Substitutions in a nanobody against a bacterial S4 domain protein

The chemical problem here was how to grip a small, highly charged protein. This bacterial RNA-binding S4 domain-containing protein has a basic stretch near its start and an acidic tail, with hydrophobic residues scattered among the charges. A binder has to bury nonpolar surface without stranding the polar groups beside it.

Target: MRLDKYLQVTGLIKRRALANEACKLGLVKVNGVAAKATREVGVDDVIDISLARREMSIKVLQLISGNSLKKTIRHEYFSVLKDVEKTVVDDFWQDNPDE

Starting nanobody: QVQLVESGGGLVQPGGSLRLSCAASGFTISDYKMGWYRQAPGKQRELVARFYYELGTTYADSVKGRFTISGDNAKNTVYLQMNSLKPEDTAVYYCNAEELTETDGEESYNYWGQGTQVTVSS

This is the structural model for those sequences.
């Protein structure tokens, strides 16, 4: 399974196109190395994901054969090694530009 | 109907500043990848700045520290603040909205404004 599809199917990144772009931006690493969206995911892979508001690391336990994965059984398919919320590093929204 | 209307371009001296606006209609900017691109004469269109909620902000290396992309959700408008302008920044600036599909197709719809001219010269 391609890395971008894996990220979407597991719900780690909700949209396939967004997962693809995250890989292109170097925000996703497999086993410590920035990975392309086309990289095949394997058992025991460690996937690191660095989004604007979230840092995650997971270990692949078993491969997924479907197009979706129920939230209640995700723990059978990957284990969470790190899941931390980042401080907001993005000031794009100008809630008070009129001040 | 999706529309993007740029404004705020003009002629400015080197070292000057301009603020570009992109008023969007037909969609909500918080749901899209919003960006600014530019095309100088004889060159290909290039990314200047882009924002998406989950990915954050990306700037071209040539504009980092000088340009700032921002948005006002209430006005459904994206801005590009351009400071310390150089003659090399002379180009037509385009607002872009990229709709992300949730399918495997890898395709996205891109919407473009008509562009606004920025000219930096003494």
């Amino acid at each position: 399974m391609r890395l971008d599809k894996y990220l979407q199917v597991t719900g780690l990144i909700k949209r396939r196109a967004l997962a693809n772009e995250a890989c292109k931006l170097g925000l996703v690493k497999v086993n410590g190395v920035a990975a392309k969206a086309t990289r095949e995911v394997g058992v025991d892979d460690v996937i690191d994901i660095s989004l604007a508001r979230r840092e995650m690391s997971i270990k692949v336990l078993q491969l997924i054969s479907g197009n979706s994965l129920k939230k209640t059984i995700r723990h059978e398919y990957f284990s969470v090694l790190k899941d931390v919320e980042k401080t907001v590093v993005d000031d794009f929204w100008q809630d008070n530009p009129d001040e | 109907q999706v529309q993007l209307v740029e404004s705020g371009g003009g002629l400015v001296q080197p070292g000057g500043s301009l603020r570009l606006s992109c008023a969007a209609s037909g969609f909500t900017i918080s749901d899209y990848k919003m960006g600014w691109y530019r095309q100088a004469p004889g060159k290909q269109r290039e990314l200047v700045a882009r924002f998406y909620y989950e990915l954050g902000t990306t700037y071209a290396d040539s504009v980092k520290g000088r340009f700032t992309i921002s948005g006002d959700n209430a006005k459904n408008t994206v801005y590009l603040q351009m400071n310390s302008l150089k003659p090399e920044d002379t180009a037509v600036y385009y607002c872009n909205a990229e709709e992300l599909t949730e399918t495997d197709g890898e395709e996205s719809y891109n919407y473009w404004g008509q562009g606004t001219q920025v000219t930096v010269s003494s």

The structures and binding effects below may be plausible, but all were computed and none measured. Numbering runs sequentially along each chain, without an antibody scheme. Substitutions were always in the binder and were made on the template, meaning the best design so far. The starting nanobody had no reliable modelled pose.

Variant 1. L55Y in CDR2 came with T103I in CDR3, and neither original residue had assignable contacts. This binder was a weaker predicted hit than the template. It also lacked a dependable pose, so no structural explanation was available.

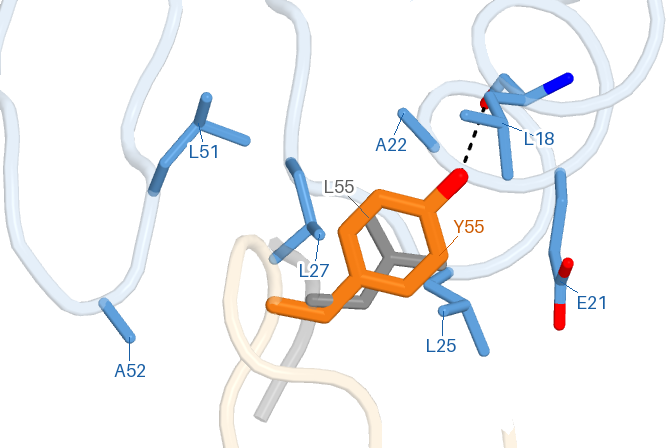
L55Y near target L18, E21, L25 and L27, with the old side chain gray, the new one orange and target residues blue. Dashes in these pictures mark polar contacts in a single prediction; the text follows the consensus of the predictions, so the two can differ.

Variant 2. Y53V and E54D shortened two adjacent CDR2 side chains whose partners were unknown. The predicted effect on binding was essentially null, and the nanobody's placement remained uncertain.

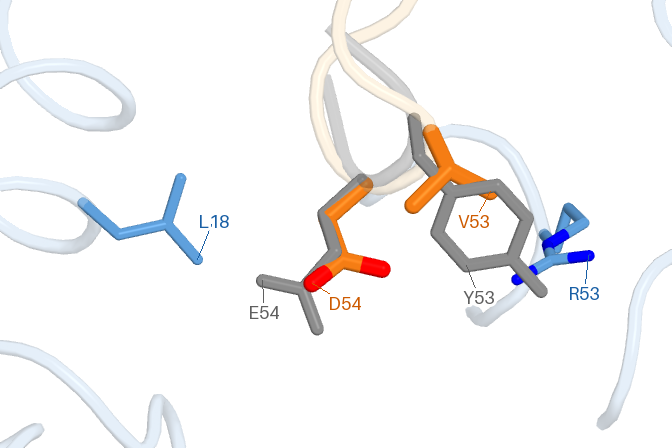
Y53V and E54D with target L18 and R53.

Variant 3. L55F alone put an aromatic ring in place of the leucine, which still had no defined partner. Predicted binding stayed about level. The larger side chain did not settle the pose.

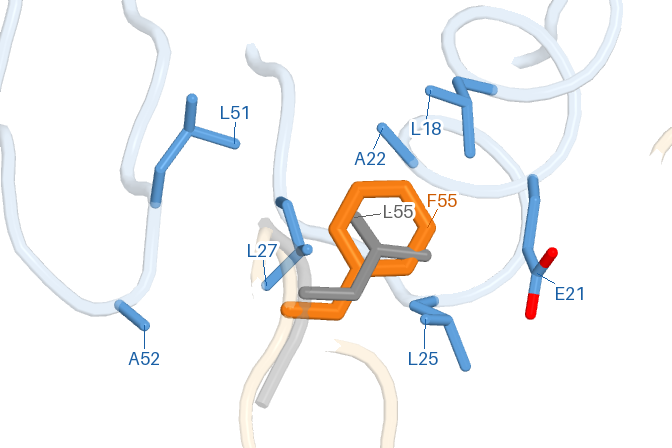
L55F with target L18, E21, A22, L25 and L27.

Variant 4. E54I and L100F made CDR2 and CDR3 more hydrophobic, again at positions without known contacts. The result was a predicted hit comparable to the template, with no trustworthy pose.

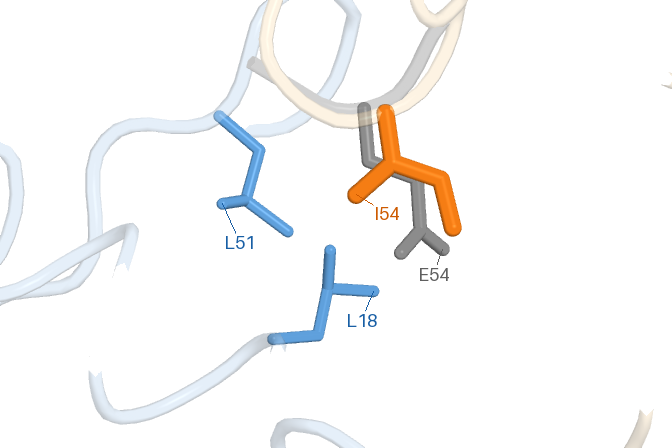
E54I with target L18 and L51.

Variant 5. E54I was paired this time with T103S, on the same unplaced template. The computed effect on binding was favorable, and this became the template. A pose emerged in which I54 packed against target L51 and formed a backbone-to-backbone hydrogen bond with target A52, while S103 had no persistent contact. Isoleucine plausibly suited a leucine neighbor better than glutamate did, but E54I had brought no gain in variant 4, so credit belonged to the pair.

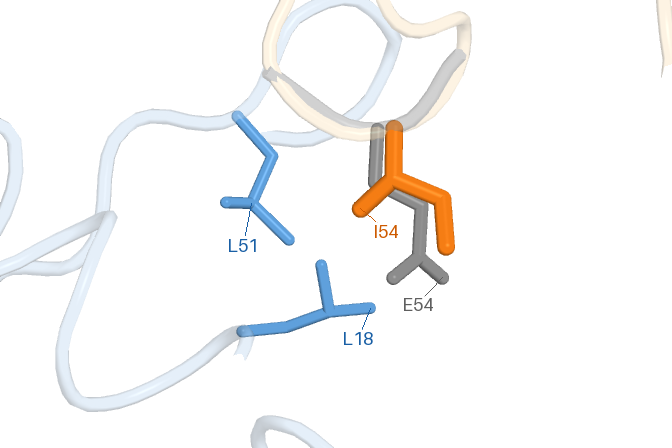
E54I beside target L18 and L51.

Variant 6. S30D in CDR1 and L100Y were combined. S30 had rested on target W93, and L100 on target R15 and L18. Predicted binding dropped. The pose became unreliable again, leaving no contacts from which to apportion blame.

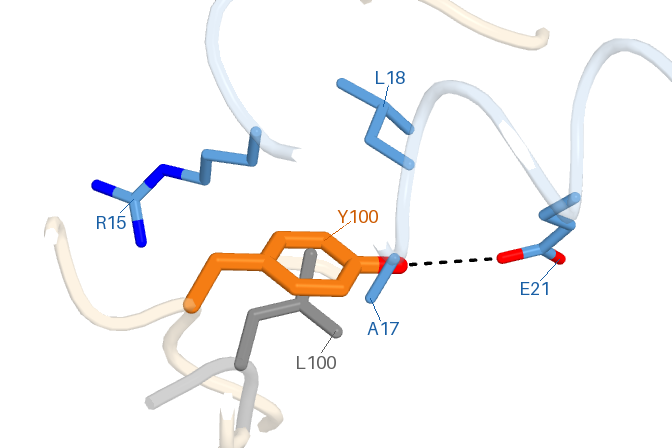
L100Y with target R15, A17, L18 and E21.

Variant 7. S30D was joined by Y52R and T58N. S30 had contacted target W93, Y52 had packed on target L18, and T58 had grazed target L25. The binder was a comparable predicted hit to the template. In a shifted pose, D30 kept target W93 and made a backbone hydrogen bond to target R15, R52 only brushed the target helix, and N58 had no lasting contact. Binder D31 gained a salt bridge to target R15 while binder R50 lost one to target E21, so gains and losses may have cancelled.

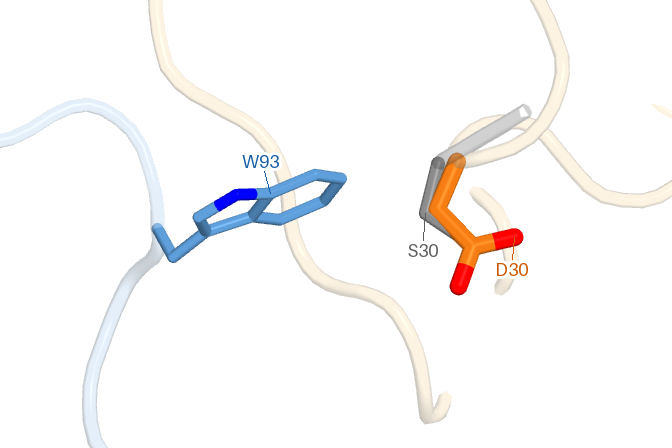
S30D with target W93, the old binder superposed on the new pose.

Variant 8. S30L and F51Y changed two residues that lay against target W93, with F51 also touching target D90 and F92. The predicted effect on binding was about null. Both replacements kept that packing, and Y51 added hydrogen bonds to target D90 and W93. These may only have repaid the cost of taking polar groups out of water.

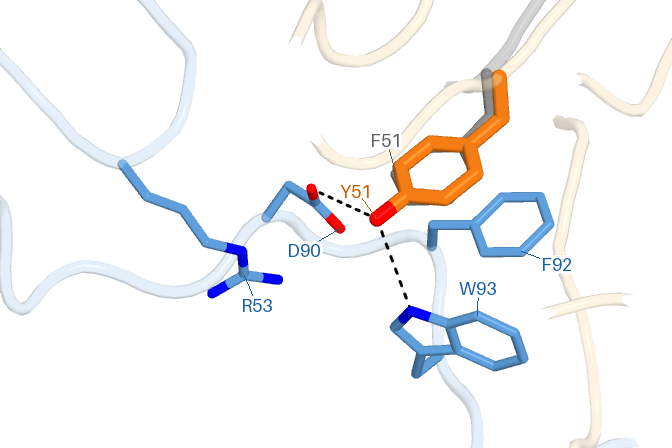
F51Y with target D90, F92 and W93.

Variant 9. S30R and T101E replaced the serine on target W93 and a threonine that skimmed target R15. Modelled binding held roughly level. R30 still packed on the tryptophan, E101 made a backbone hydrogen bond to target R15, and binder L55 reached target L27. Neither new charge formed a salt bridge, which may explain the indifference.

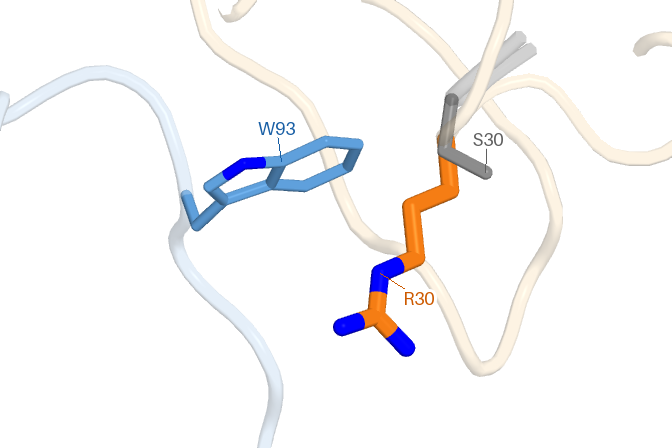
S30R with target W93.

Variant 10. S30T, T58M and L100Y went in together. The old residues had contacted target W93, L25 (lightly), and R15 and L18, respectively. This binder was a far stronger predicted hit and became the template. The pose shifted, with Y100 lying across target A17, L18 and E21, while T30 and M58 made only glancing contacts. Binder D31 paired with target R15, and binder Y52 moved from target L18 onto E21 and L25. A broad ring plausibly covered this helix face well, but L100Y had also been in variant 6, so any benefit apparently depended on the accompanying residues.

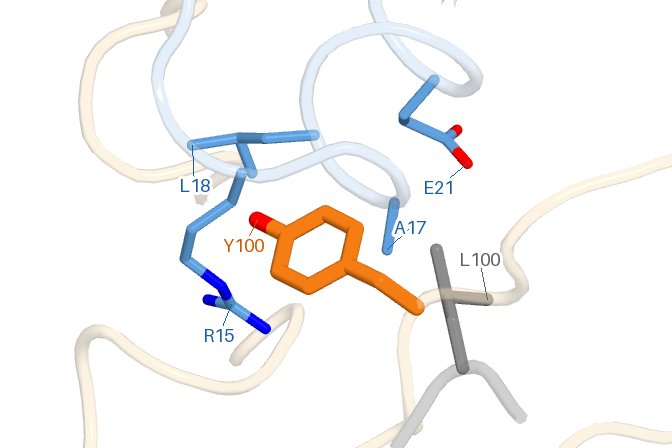
L100Y with target R15, A17, L18 and E21, the old binder superposed on the new pose.

Variant 11. F51M replaced a ring that now packed only on target W93, and N110K changed a CDR3 residue with no stable contact. The predicted effect on binding was favorable, and both were carried forward. M51 touched target F92 as well as W93, while K110 made no steady contact. Flexible methionine may have fitted the two rings better, although a contribution from the charge could not be excluded.

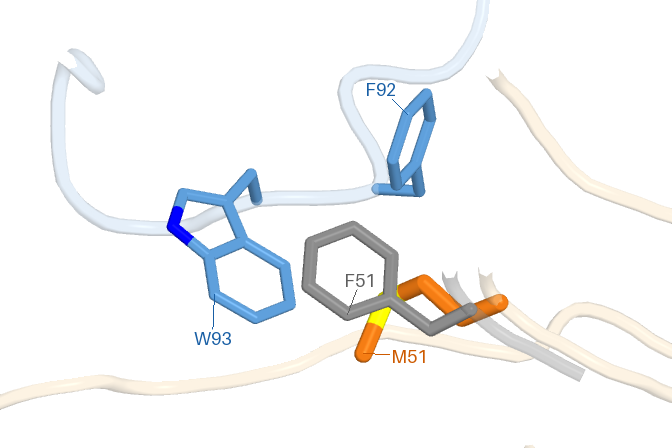
F51M with target F92 and W93.

Variant 12. T30S and Y100L restored two starting residues. T30 had packed on target W93 and made a backbone hydrogen bond to target R15, and Y100 had covered target A17, L18 and E21. Predicted binding fell steeply. S30 kept both interactions, whereas L100 retained only target E21. Lost helix coverage was the likelier cause, though the two reversions were not separated.

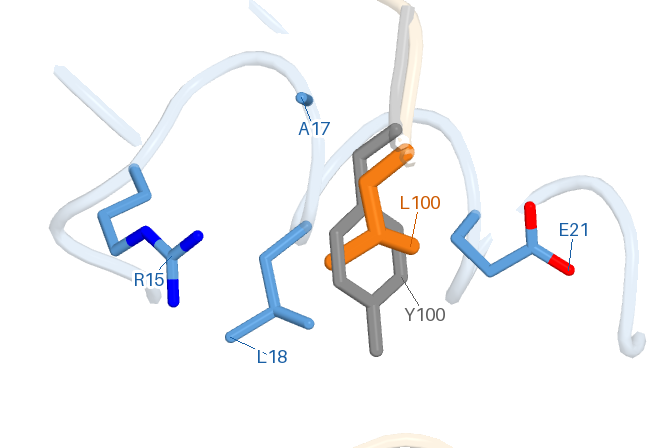
Y100L with target R15, A17, L18 and E21.

Variant 13. T30D and Y53L altered the threonine at target R15 and W93 and a tyrosine spanning target L18, W93 and P97. The binder was a comparable predicted hit to the template. D30 kept only its backbone bond to target R15, L53 kept only target L18, and several contacts with target F92 vanished. Binder S103 gained a backbone hydrogen bond to target K24, but the contacts did not really explain why the losses cost so little.

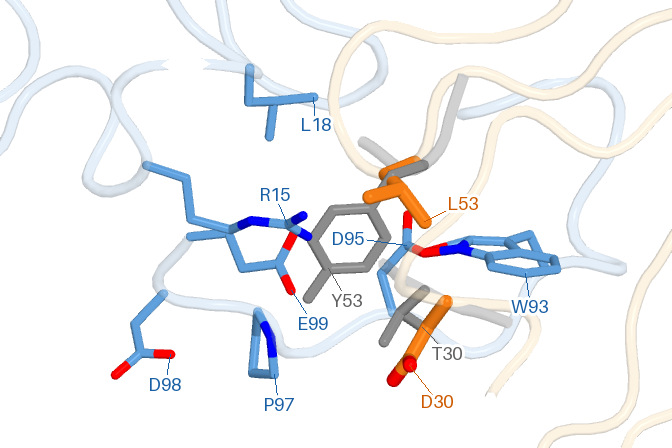
T30D and Y53L with target R15, L18, W93 and P97.

Variant 14. E98Q alone neutralized a CDR3 residue with no steady target contact. The computed effect on binding was favorable, making this the template. Q98 had no steady contact either. Binder N73 moved from target W93 to P97, binder S103 bonded to target K24, and binder D104 approached the like-charged target D4. The benefit was presumably indirect, perhaps through loop shape or overall charge.

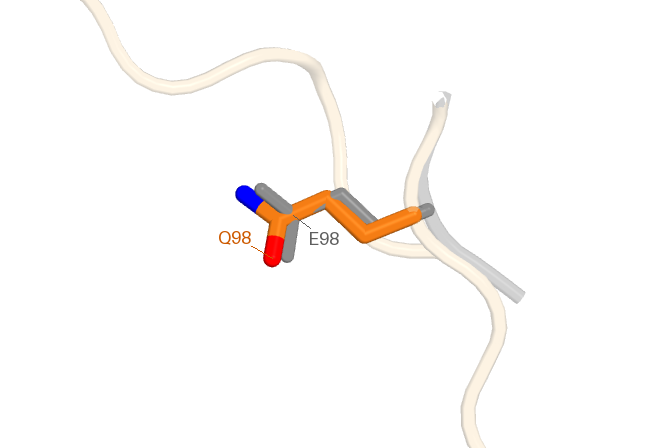
E98Q, with no target residue close enough to draw.

Variant 15. M51F and T57M changed two CDR2 residues that packed on target F92, with M51 also on W93. Predicted binding dropped. F51 had no persistent contact, M57 merely grazed target D90 and F92, and backbone hydrogen bonds from binder L55 to target A52 and binder G71 to target Q94 disappeared. The bulkier pair may have crowded the target's tail out of position.

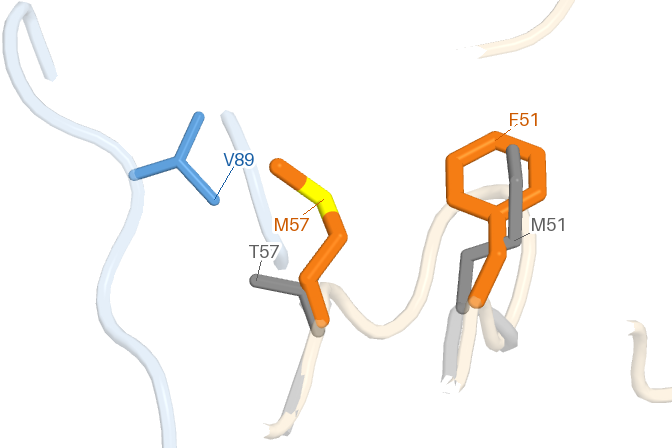
M51F and T57M with target V89, the old binder superposed on the new pose.

Variant 16. Y53V was combined with D104N. Y53 had packed on target L18, W93 and P97 and hydrogen-bonded to W93 and D98. D104 had sat near target D4, with a salt bridge to target R2 and a hydrogen bond to N20. This was a weaker predicted hit than the template. The pose shifted, V53 kept only target L18, and N104 had no stable contact. Since leucine at 53 had been tolerated in variant 13, the lost salt bridge or valine's shorter, branched shape may have mattered more than the missing ring.

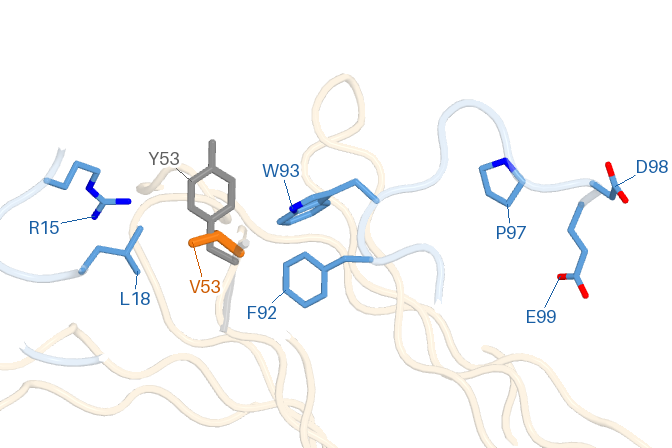
Y53V with target L18, W93, P97 and D98.

Variant 17. I54Y and Y100L were made together. I54 had packed on target L18 and bonded to the target A52 backbone, and Y100 had lain on target A17, L18 and E21. The predicted effect on binding was unfavorable. Both replacements kept those partners, but the pose shifted and CDR1 lost its contacts with target W93 and its backbone bond to R15. Either size change could have displaced the binder.

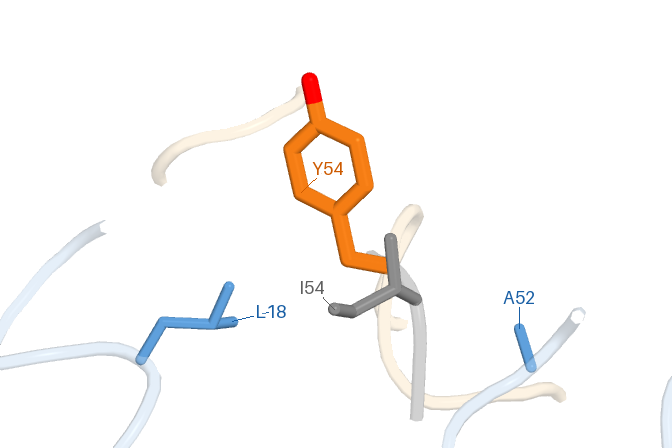
I54Y with target L18 and A52, the old binder superposed on the new pose.

The best design was variant 14, carrying S30T, F51M, E54I, T58M, E98Q, L100Y, T103S and N110K. It had a confidently modelled interface and far better predicted binding than the start.

Final nanobody: QVQLVESGGGLVQPGGSLRLSCAASGFTITDYKMGWYRQAPGKQRELVARMYYILGTMYADSVKGRFTISGDNAKNTVYLQMNSLKPEDTAVYYCNAQEYTESDGEESYKYWGQGTQVTVSS

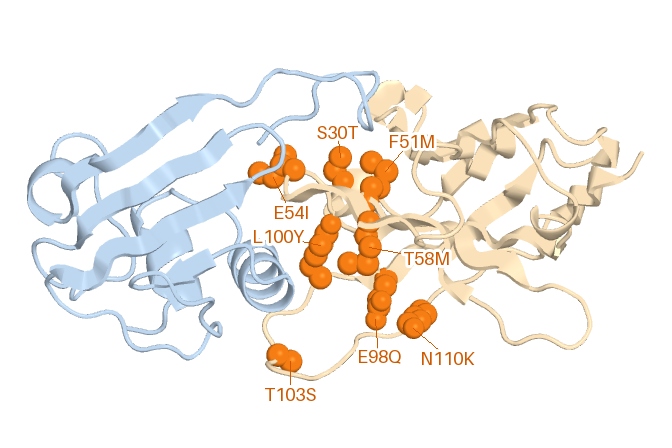
The final complex, with the target pale blue, the binder pale orange and side chains that differ from the start as orange spheres.

For this target, the predictions favored covering two surfaces at once. On the helix from target A17 to L25, they favored tyrosine at binder 100 and hydrophobic I54 and L55, whose backbones bonded to target A52. Binder Y52 added packing, and binder D31, K33 and D104 supplied opposite charges for target R15, E21 and R2. On the tail, they favored flexible M51 and small T57 at the target F92 and W93 rings, with binder I29, T30 and Y53 also on W93 and framework residues 70 to 74 hydrogen-bonding along target F92 to D95. Position 30 tolerated varied side chains in several combinations, and neutral glutamine was preferred to glutamate at binder 98.

The changes to avoid, on these predictions, were returning binder 100 to leucine, enlarging 51 and 57 together, and combining valine at 53 with loss of the charge at 104. Each was seen only in combination, so the warnings were firmer for the pairs than for any single substitution.